Designing a nanobody against a molybdenum cofactor carrier

Let us begin on the surface of the target, a molybdenum cofactor carrier from Geobacteraceae. The patch covered by our nanobody joined an acidic stretch of helix, loops offering prolines, an isoleucine and exposed backbone, and a tyrosine on another helix.

The target sequence: MMLKKVISGGQTGVDRAGLDAAMDAGIPVGGCCPKGRKSEDGTIPDIYPLQELSTTQYHIRTEKNVVESDGTLILNKGPLTQGTKATYEYTQQHHKAYLIVQLDAEQMIDPAQVVRWIEGQQIRVLNVAGPRESKFPEGIYREASLYLGKVFSMLKEDH

The starting nanobody: QVQLQESGGGLVQAGGSLRLSCAASGSLSGLRAMGWYRQAPGKQRELVAAITKGGSIRYANSVKGRFTISRDNAANTVYLQMNSLKPEDTAVYYCNVFFFNYSYKHKDYWGQGTQVTVSS

Co-folded model of the target and the binder:
């Protein structure tokens, strides 16, 4: 399997779903988090092997994760706003590969298309990004976890 | 329902080595990580080392370079090799397993603990 590692910022929602789905699939995980291991649900649990930065600023952590990956996969619902929009903008600014999966789209990109993108871009380190859990009353973690579980399962099958 | 079987603790002189092991059994579907925490008298329980299902590892700064965590996936067993032991490593060491939880709060299982005592 070409994919070697999944990283995120450790925030609730899509960030946490990316780390958790990768762990469930037996894929190494990492990434950067703010000073104090900050997230909207408090301190990021100890078991996530994230590099703690010297700054409390979320956007610095976000930029570092984009820059240190081979590509960024964004899972989103509704309009692209706040931290998720910043992630997209950093991919543009740094000329990094990206793919946006709009989970609420009528013709949603399916997991097999994501797998082909990962392979086609020769992504070894994948950054996963998207909204935090509180952006939606129903959350986004479970939906993102199920979607990413399918993507990572397919990647392991291609071996 | 998860059962944890810890072993390997004891008394050792400073500079010595010990190897802890923890075998997990029972309902292990959804297991994400295993690791070791420790608690000295009057102190808070602290992470020593953790290893994810995919092999990513985190160490407490105080043990980096001296302790090595490893995992036998076939036996669902985690090991902690503790070299160059110091008196400040004296504590009860707890095996910990971390499971899937939809609410972002992890579900943990803990061993009963094994005493490590390092004499000067």
């Amino acid at each position: 399997m070409m994919l070697k590692k999944v990283i995120s910022g450790g925030q609730t929602g899509v960030d946490r779903a990316g780390l958790d789905a990768a762990m469930d699939a037996g894929i190494p995980v990492g990434g950067c988090c703010p000073k104090g291991r900050k997230s909207e649900d408090g301190t990021i649990p100890d078991i996530y092997p994230l590099q703690e930065l010297s700054t409390t600023q979320y956007h610095i952590r976000t930029e570092k994760n984009v820059v240190e990956s081979d590509g960024t996969l964004i899972l989103n619902k509704g309009p692209l706003t706040q931290g998720t929009k910043a992630t997209y903008e950093y991919t543009q600014q740094h000329h990094k590969a990206y793919l946006i999966v709009q989970l609420d789209a009528e013709q949603m990109i399916d997991p097999a298309q994501v797998v082909r993108w990962i392979e086609g871009q020769q992504i070894r380190v994948l950054n996963v990004a998207g909204p935090r859990e509180s952006k939606f009353p129903e959350g986004i973690y479970r939906e993102a976890s199920l979607y990413l579980g399918k993507v990572f399962s397919m990647l392991k099958e291609d071996h | 329902q998860v059962q944890l079987q810890e072993s390997g603790g004891g008394l050792v002189q400073a500079g010595g080595s010990l190897r802890l092991s923890c075998a997990a059994s029972g309902s292990l579907s959804g297991l994400r990580a295993m690791g070791w925490y420790r608690q000295a008298p009057g102190k808070q329980r602290e992470l020593v080392a953790a290893i994810t299902k995919g092999g990513s590892i985190r160490y407490a700064n105080s043990v980096k370079g001296r302790f090595t965590i490893s995992r036998d996936n076939a036996a669902n067993t985690v090991y902690l090799q503790m070299n160059s032991l110091k008196p400040e490593d004296t504590a009860v060491y707890y095996c910990n397993v971390f499971f899937f939880n939809y609410s972002y709060k992890h579900k943990d299982y803990w061993g009963q603990g094994t005493q490590v005592t390092v004499s000067s």

All structures and outcomes here were computed, so the verdicts reflect predicted interface quality without experimental support. Numbering runs sequentially along each chain, not by an antibody scheme. Each trial made replacements in the working design, the best nanobody up to that point.

Trial 1. S56V+R58N changed CDR2, where Ser56 hydrogen-bonded to the backbone of target Val29. Arg58 held target Asp46 by a salt bridge and a backbone hydrogen bond, while lying close to the target's like-charged Arg37. The predicted verdict was a greatly impaired binder. No reliable pose emerged. Valine lacks serine's hydroxyl, which may have mattered.

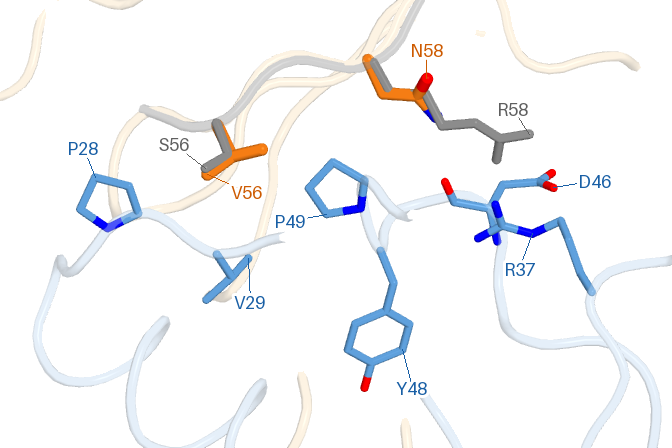
S56V+R58N laid onto the earlier pose, with old side chains gray, new ones orange, and target residues, including Val29, Arg37 and Asp46, blue. Here and below, any dashes link polar atoms that lie close in one sampled model; the discussion ignores those that don't recur across predictions.

Trial 2. G54R+N101S replaced a glycine that grazed target Gly26, Ile27 and Pro28, and an asparagine without a steady partner. The pair was computed to be strongly detrimental. The binder could not be placed with confidence, perhaps because arginine crowded that target loop.

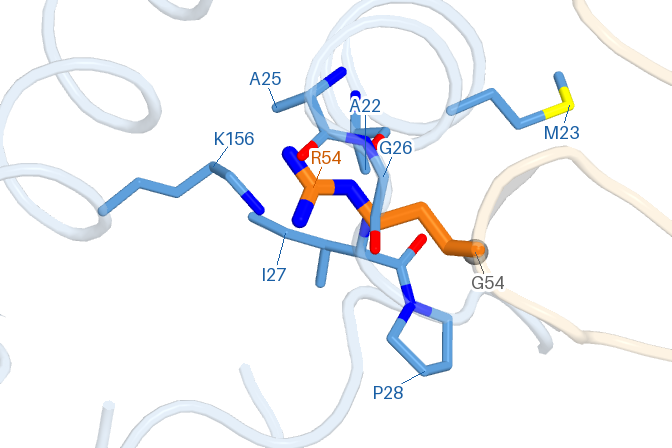
G54R overlaid on the earlier pose, near target Gly26, Ile27 and Pro28.

Trial 3. R58E+Y102S removed the arginine paired with target Asp46 and a tyrosine that brushed target Arg142. The predicted outcome was a large loss of affinity. The pose was uncertain, though glutamate facing Asp46 could plausibly have been repelled.

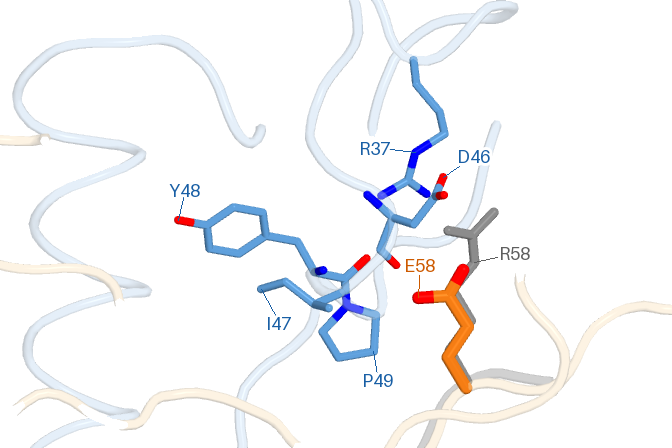
R58E overlaid on the earlier pose, near target Arg37, Asp46 and Pro49.

Trial 4. R32K+R58D again changed the partner of target Asp46, along with Arg32 in CDR1, which formed salt bridges to target Asp20 and Asp24. The modelled verdict was a much poorer binder, with no dependable pose. Aspartate may have repelled Asp46, and lysine may have spanned two carboxylates less well than arginine's broad tip.

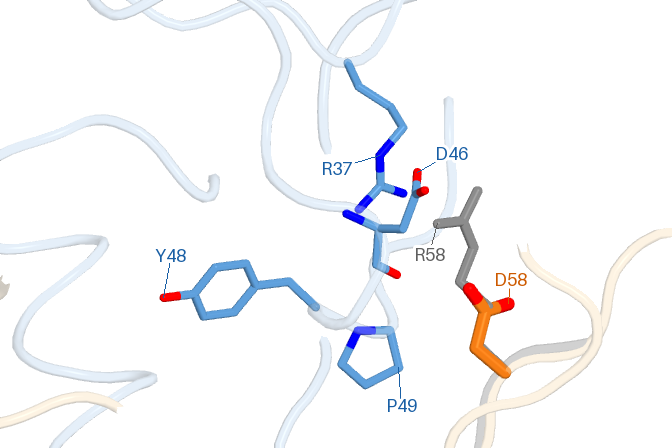
R58D overlaid on the earlier pose, near target Arg37 and Asp46.

Trial 5. F98S+H106N took us to CDR3, where Phe98 rested on target Ile47 and His106 on target Pro45. The change was predicted to be highly detrimental. No convincing placement remained, and small polar side chains probably covered this nonpolar ridge less well than rings.

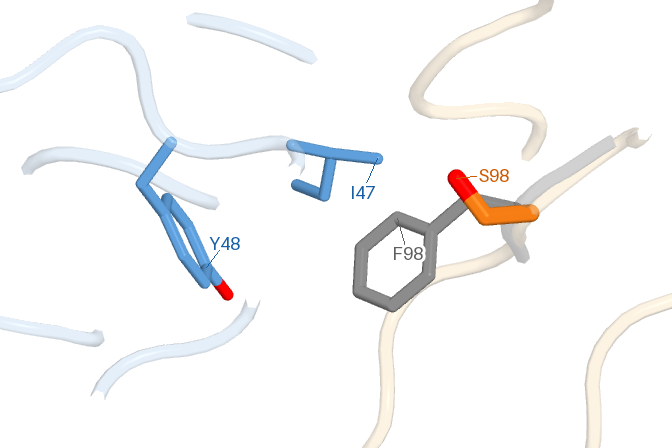
F98S overlaid on the earlier pose, near target Ile47 and Tyr48.

Trial 6. T52F+I57F changed CDR2's Thr52, nestled against target Met23 and Pro49, and Ile57, which only skimmed that proline. Predicted affinity fell sharply. The pose was unresolved, and one reading is that phenylalanine outgrew the threonine's space.

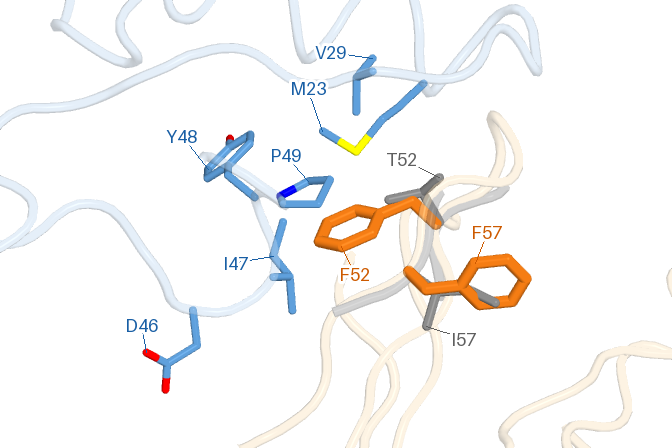
T52F+I57F overlaid on the earlier pose, near target Met23 and Pro49.

Trial 7. R58Y+F98W replaced the binder's contacts with the target neighbours Asp46 and Ile47. The computed verdict was a severely impaired binder. Without a trustworthy pose, we can only suspect that one or both bulky rings fitted this loop poorly.

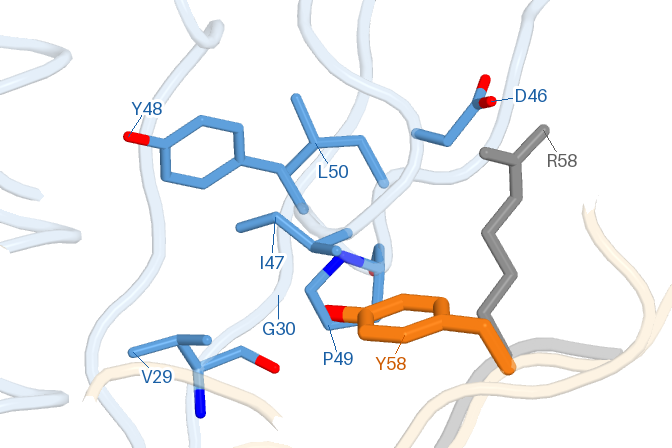
R58Y overlaid on the earlier pose, near target Asp46, Ile47 and Pro49.

Trial 8. F100M+H106Y changed two CDR3 rings, Phe100 against target Tyr141 and His106 against target Pro45. The pair was predicted to be detrimental. Met100 still met Tyr141, while Tyr106 lay against target Arg16, Pro45 and Tyr48 and hydrogen-bonded to Asp20 and Tyr48. But the pose shifted, and binder Ser56 lost its bond to target Val29, as Arg58 lost its salt bridge. Local gains apparently came at CDR2's expense.

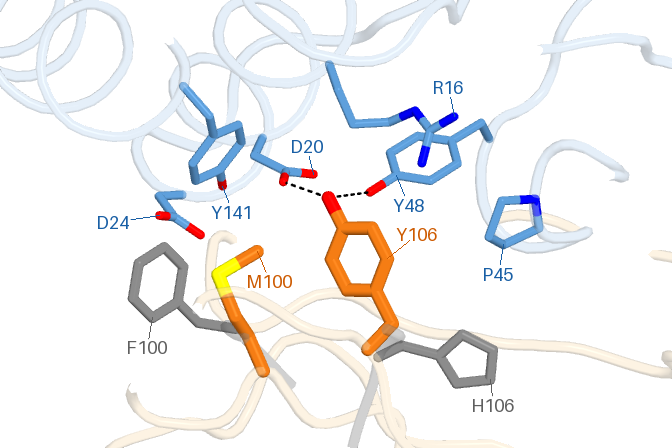
F100M+H106Y with target Arg16, Asp20, Pro45, Tyr48 and Tyr141.

Trial 9. G54R+Y104N changed the glycine beside target Gly26 and CDR3's Tyr104, which hydrogen-bonded to target Glu133 and leaned on Tyr141. The prediction was a large loss of affinity, and no reliable pose was found. Crowding by arginine, loss of the aromatic ring, or both could have been responsible.

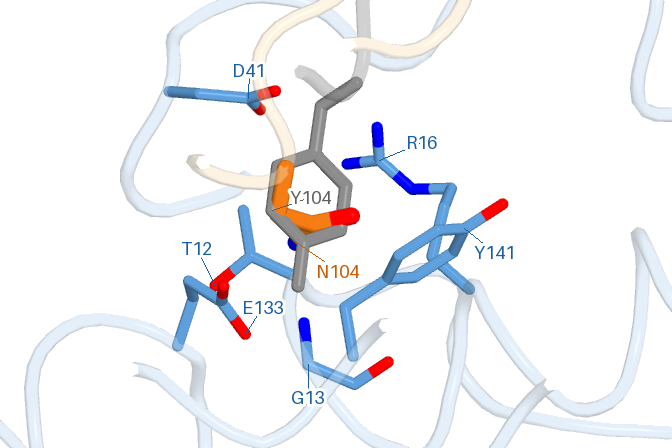
Y104N with target Asp41, Glu133 and Tyr141.

Trial 10. R58N+F100K, still made on the starting sequence, replaced the arginine beside target Arg37 and Asp46 and the ring on target Tyr141. The predicted verdict was a greatly improved binder, and it became the working design. Asn58 kept the bond to Asp46's backbone and the contact with target Pro49, while Lys100 only grazed target Asp24. Binder Phe98 reached target Tyr48 and binder Tyr104 reached Asp41, although framework Tyr37 lost its hydrogen bond to Asp46. Relief of repulsion from Arg37 may have helped, as may a positive charge near the acidic helix, but neither was isolated. Notice that R58N also appeared in the first trial, which casts suspicion on S56V there.

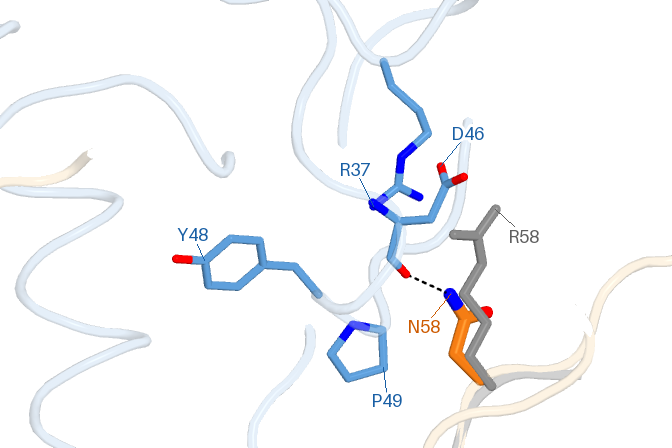
R58N with target Arg37, Asp46 and Pro49.

Trial 11. K53S+Y104G changed CDR2's Lys53, bonded to the backbone of target Asp24, and Tyr104, now against target Thr12, Arg16, Asp41, Glu133 and Tyr141. The computed effect was strongly detrimental. Both new residues made only glancing contact, and binder Ser56 lost its bond to Val29. They were probably too short to reach their partners.

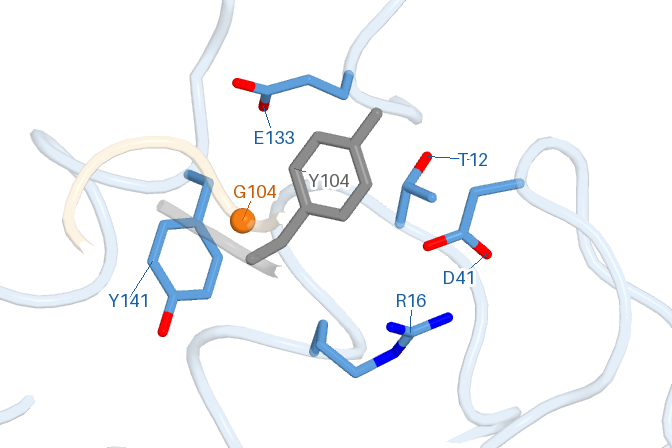
Y104G with target Thr12, Arg16, Asp41, Glu133 and Tyr141.

Trial 12. R32K+K53S altered two residues on the acidic helix, with Arg32 bridging target Asp20 and Asp24 and Lys53 holding Asp24's backbone. Expected affinity dropped steeply, and the binder found no clear placement. Its grip on the helix had likely weakened, though the blame could not be divided.

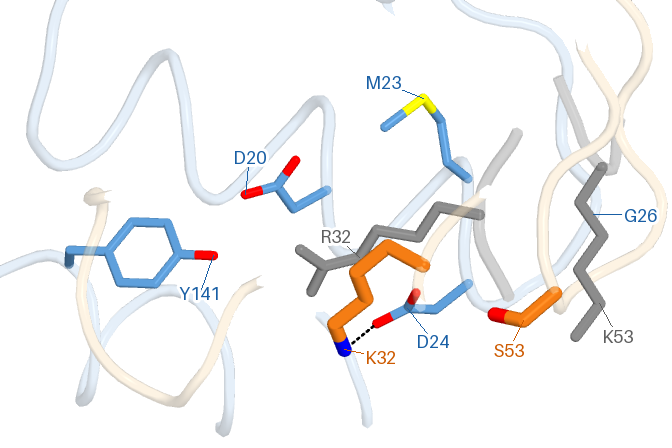
R32K+K53S with target Asp20, Met23, Asp24 and Gly26.

Trial 13. G54F+K100H replaced two light contacts, Gly54 by target Gly26 to Pro28 and Lys100 by target Asp24. The modelled verdict was a badly impaired binder. In a different pose, Phe54 sat against target Asp20, Met23, Asp24 and Ile47, and His100 bonded to the backbone of target Ser145. As with arginine, bulk at binder position 54 may have been incompatible with the original fit.

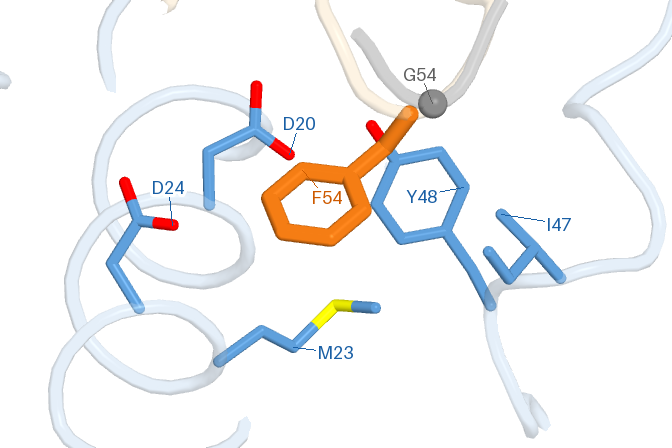
G54F with target Asp20, Met23, Asp24 and Ile47, the old binder laid onto the new pose.

Trial 14. A50F+N58Y changed CDR2's Ala50, touching target Ile47, and Asn58, bonded to target Asp46. The pair was predicted to be very detrimental. The binder adopted another pose, with both rings against target Glu133, Phe50 also on Tyr141, and Tyr58 bonded to the backbone of target Ser134. Their original site probably lacked room for them.

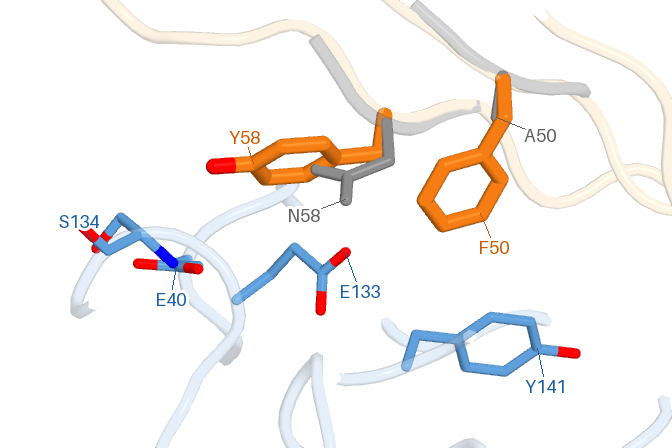
A50F+N58Y with target Glu133, Ser134 and Tyr141, the old binder laid onto the new pose.

Trial 15. N101W+Y102F changed CDR3's Asn101, which had no lasting target contact, and Tyr102, which brushed target Tyr141 and Arg142. The predicted outcome was a gain of affinity, and both replacements entered the working design. Neither new ring touched the target steadily, although binder Phe98 gained contact with target Pro45. The contacts did not clearly explain the gain.

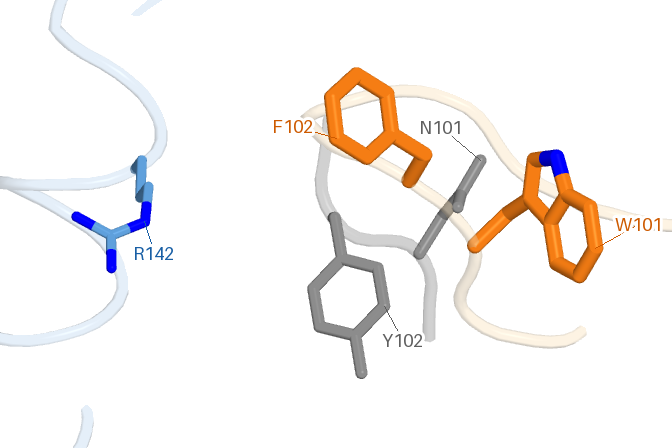
N101W+Y102F with target Arg142.

The best design overall thus carried R58N+F100K+N101W+Y102F. It was predicted to bind far better than the start, through a confidently modelled interface.

Its sequence: QVQLQESGGGLVQAGGSLRLSCAASGSLSGLRAMGWYRQAPGKQRELVAAITKGGSINYANSVKGRFTISRDNAANTVYLQMNSLKPEDTAVYYCNVFFKWFSYKHKDYWGQGTQVTVSS

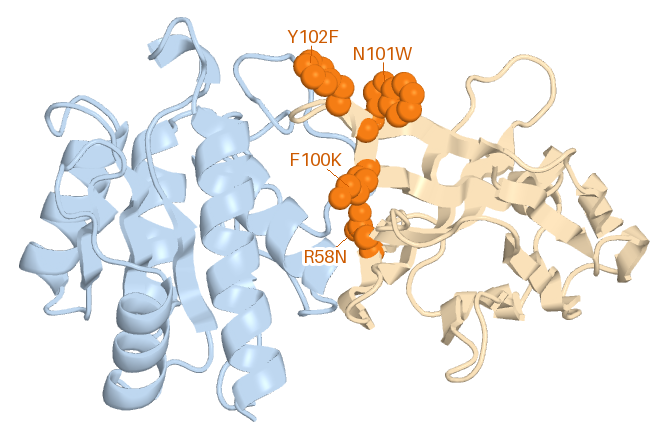
The final complex, with the target pale blue, the binder pale orange, and side chains that differ from the start as orange spheres.

So what did this target want? On its acidic helix, the predictions favored positive binder side chains, with Arg32 across Asp20 and Asp24 and Lys53 at the backbone. They favored small hydrogen-bonding residues, Ser56 and Asn58, at the backbones of target Val29 and Asp46. The target ridge from Pro45 to Pro49 suited the binder's compact Ala33, Ala50 and Thr52, together with the rings of Phe98 and His106, while the broad aromatic Tyr104 covered target Glu133 and Tyr141. Lysine at binder position 100 and aromatics at 101 and 102 accompanied gains with little direct contact.

Because replacements always came in pairs, the cautions are inferences. The predictions disfavored bulk at binder positions 50, 52 and 54, an acid or a tyrosine at 58, and shrinking the rings at 98 and 104. They also favored preserving the pose, since new contacts that moved the binder never paid for those lost.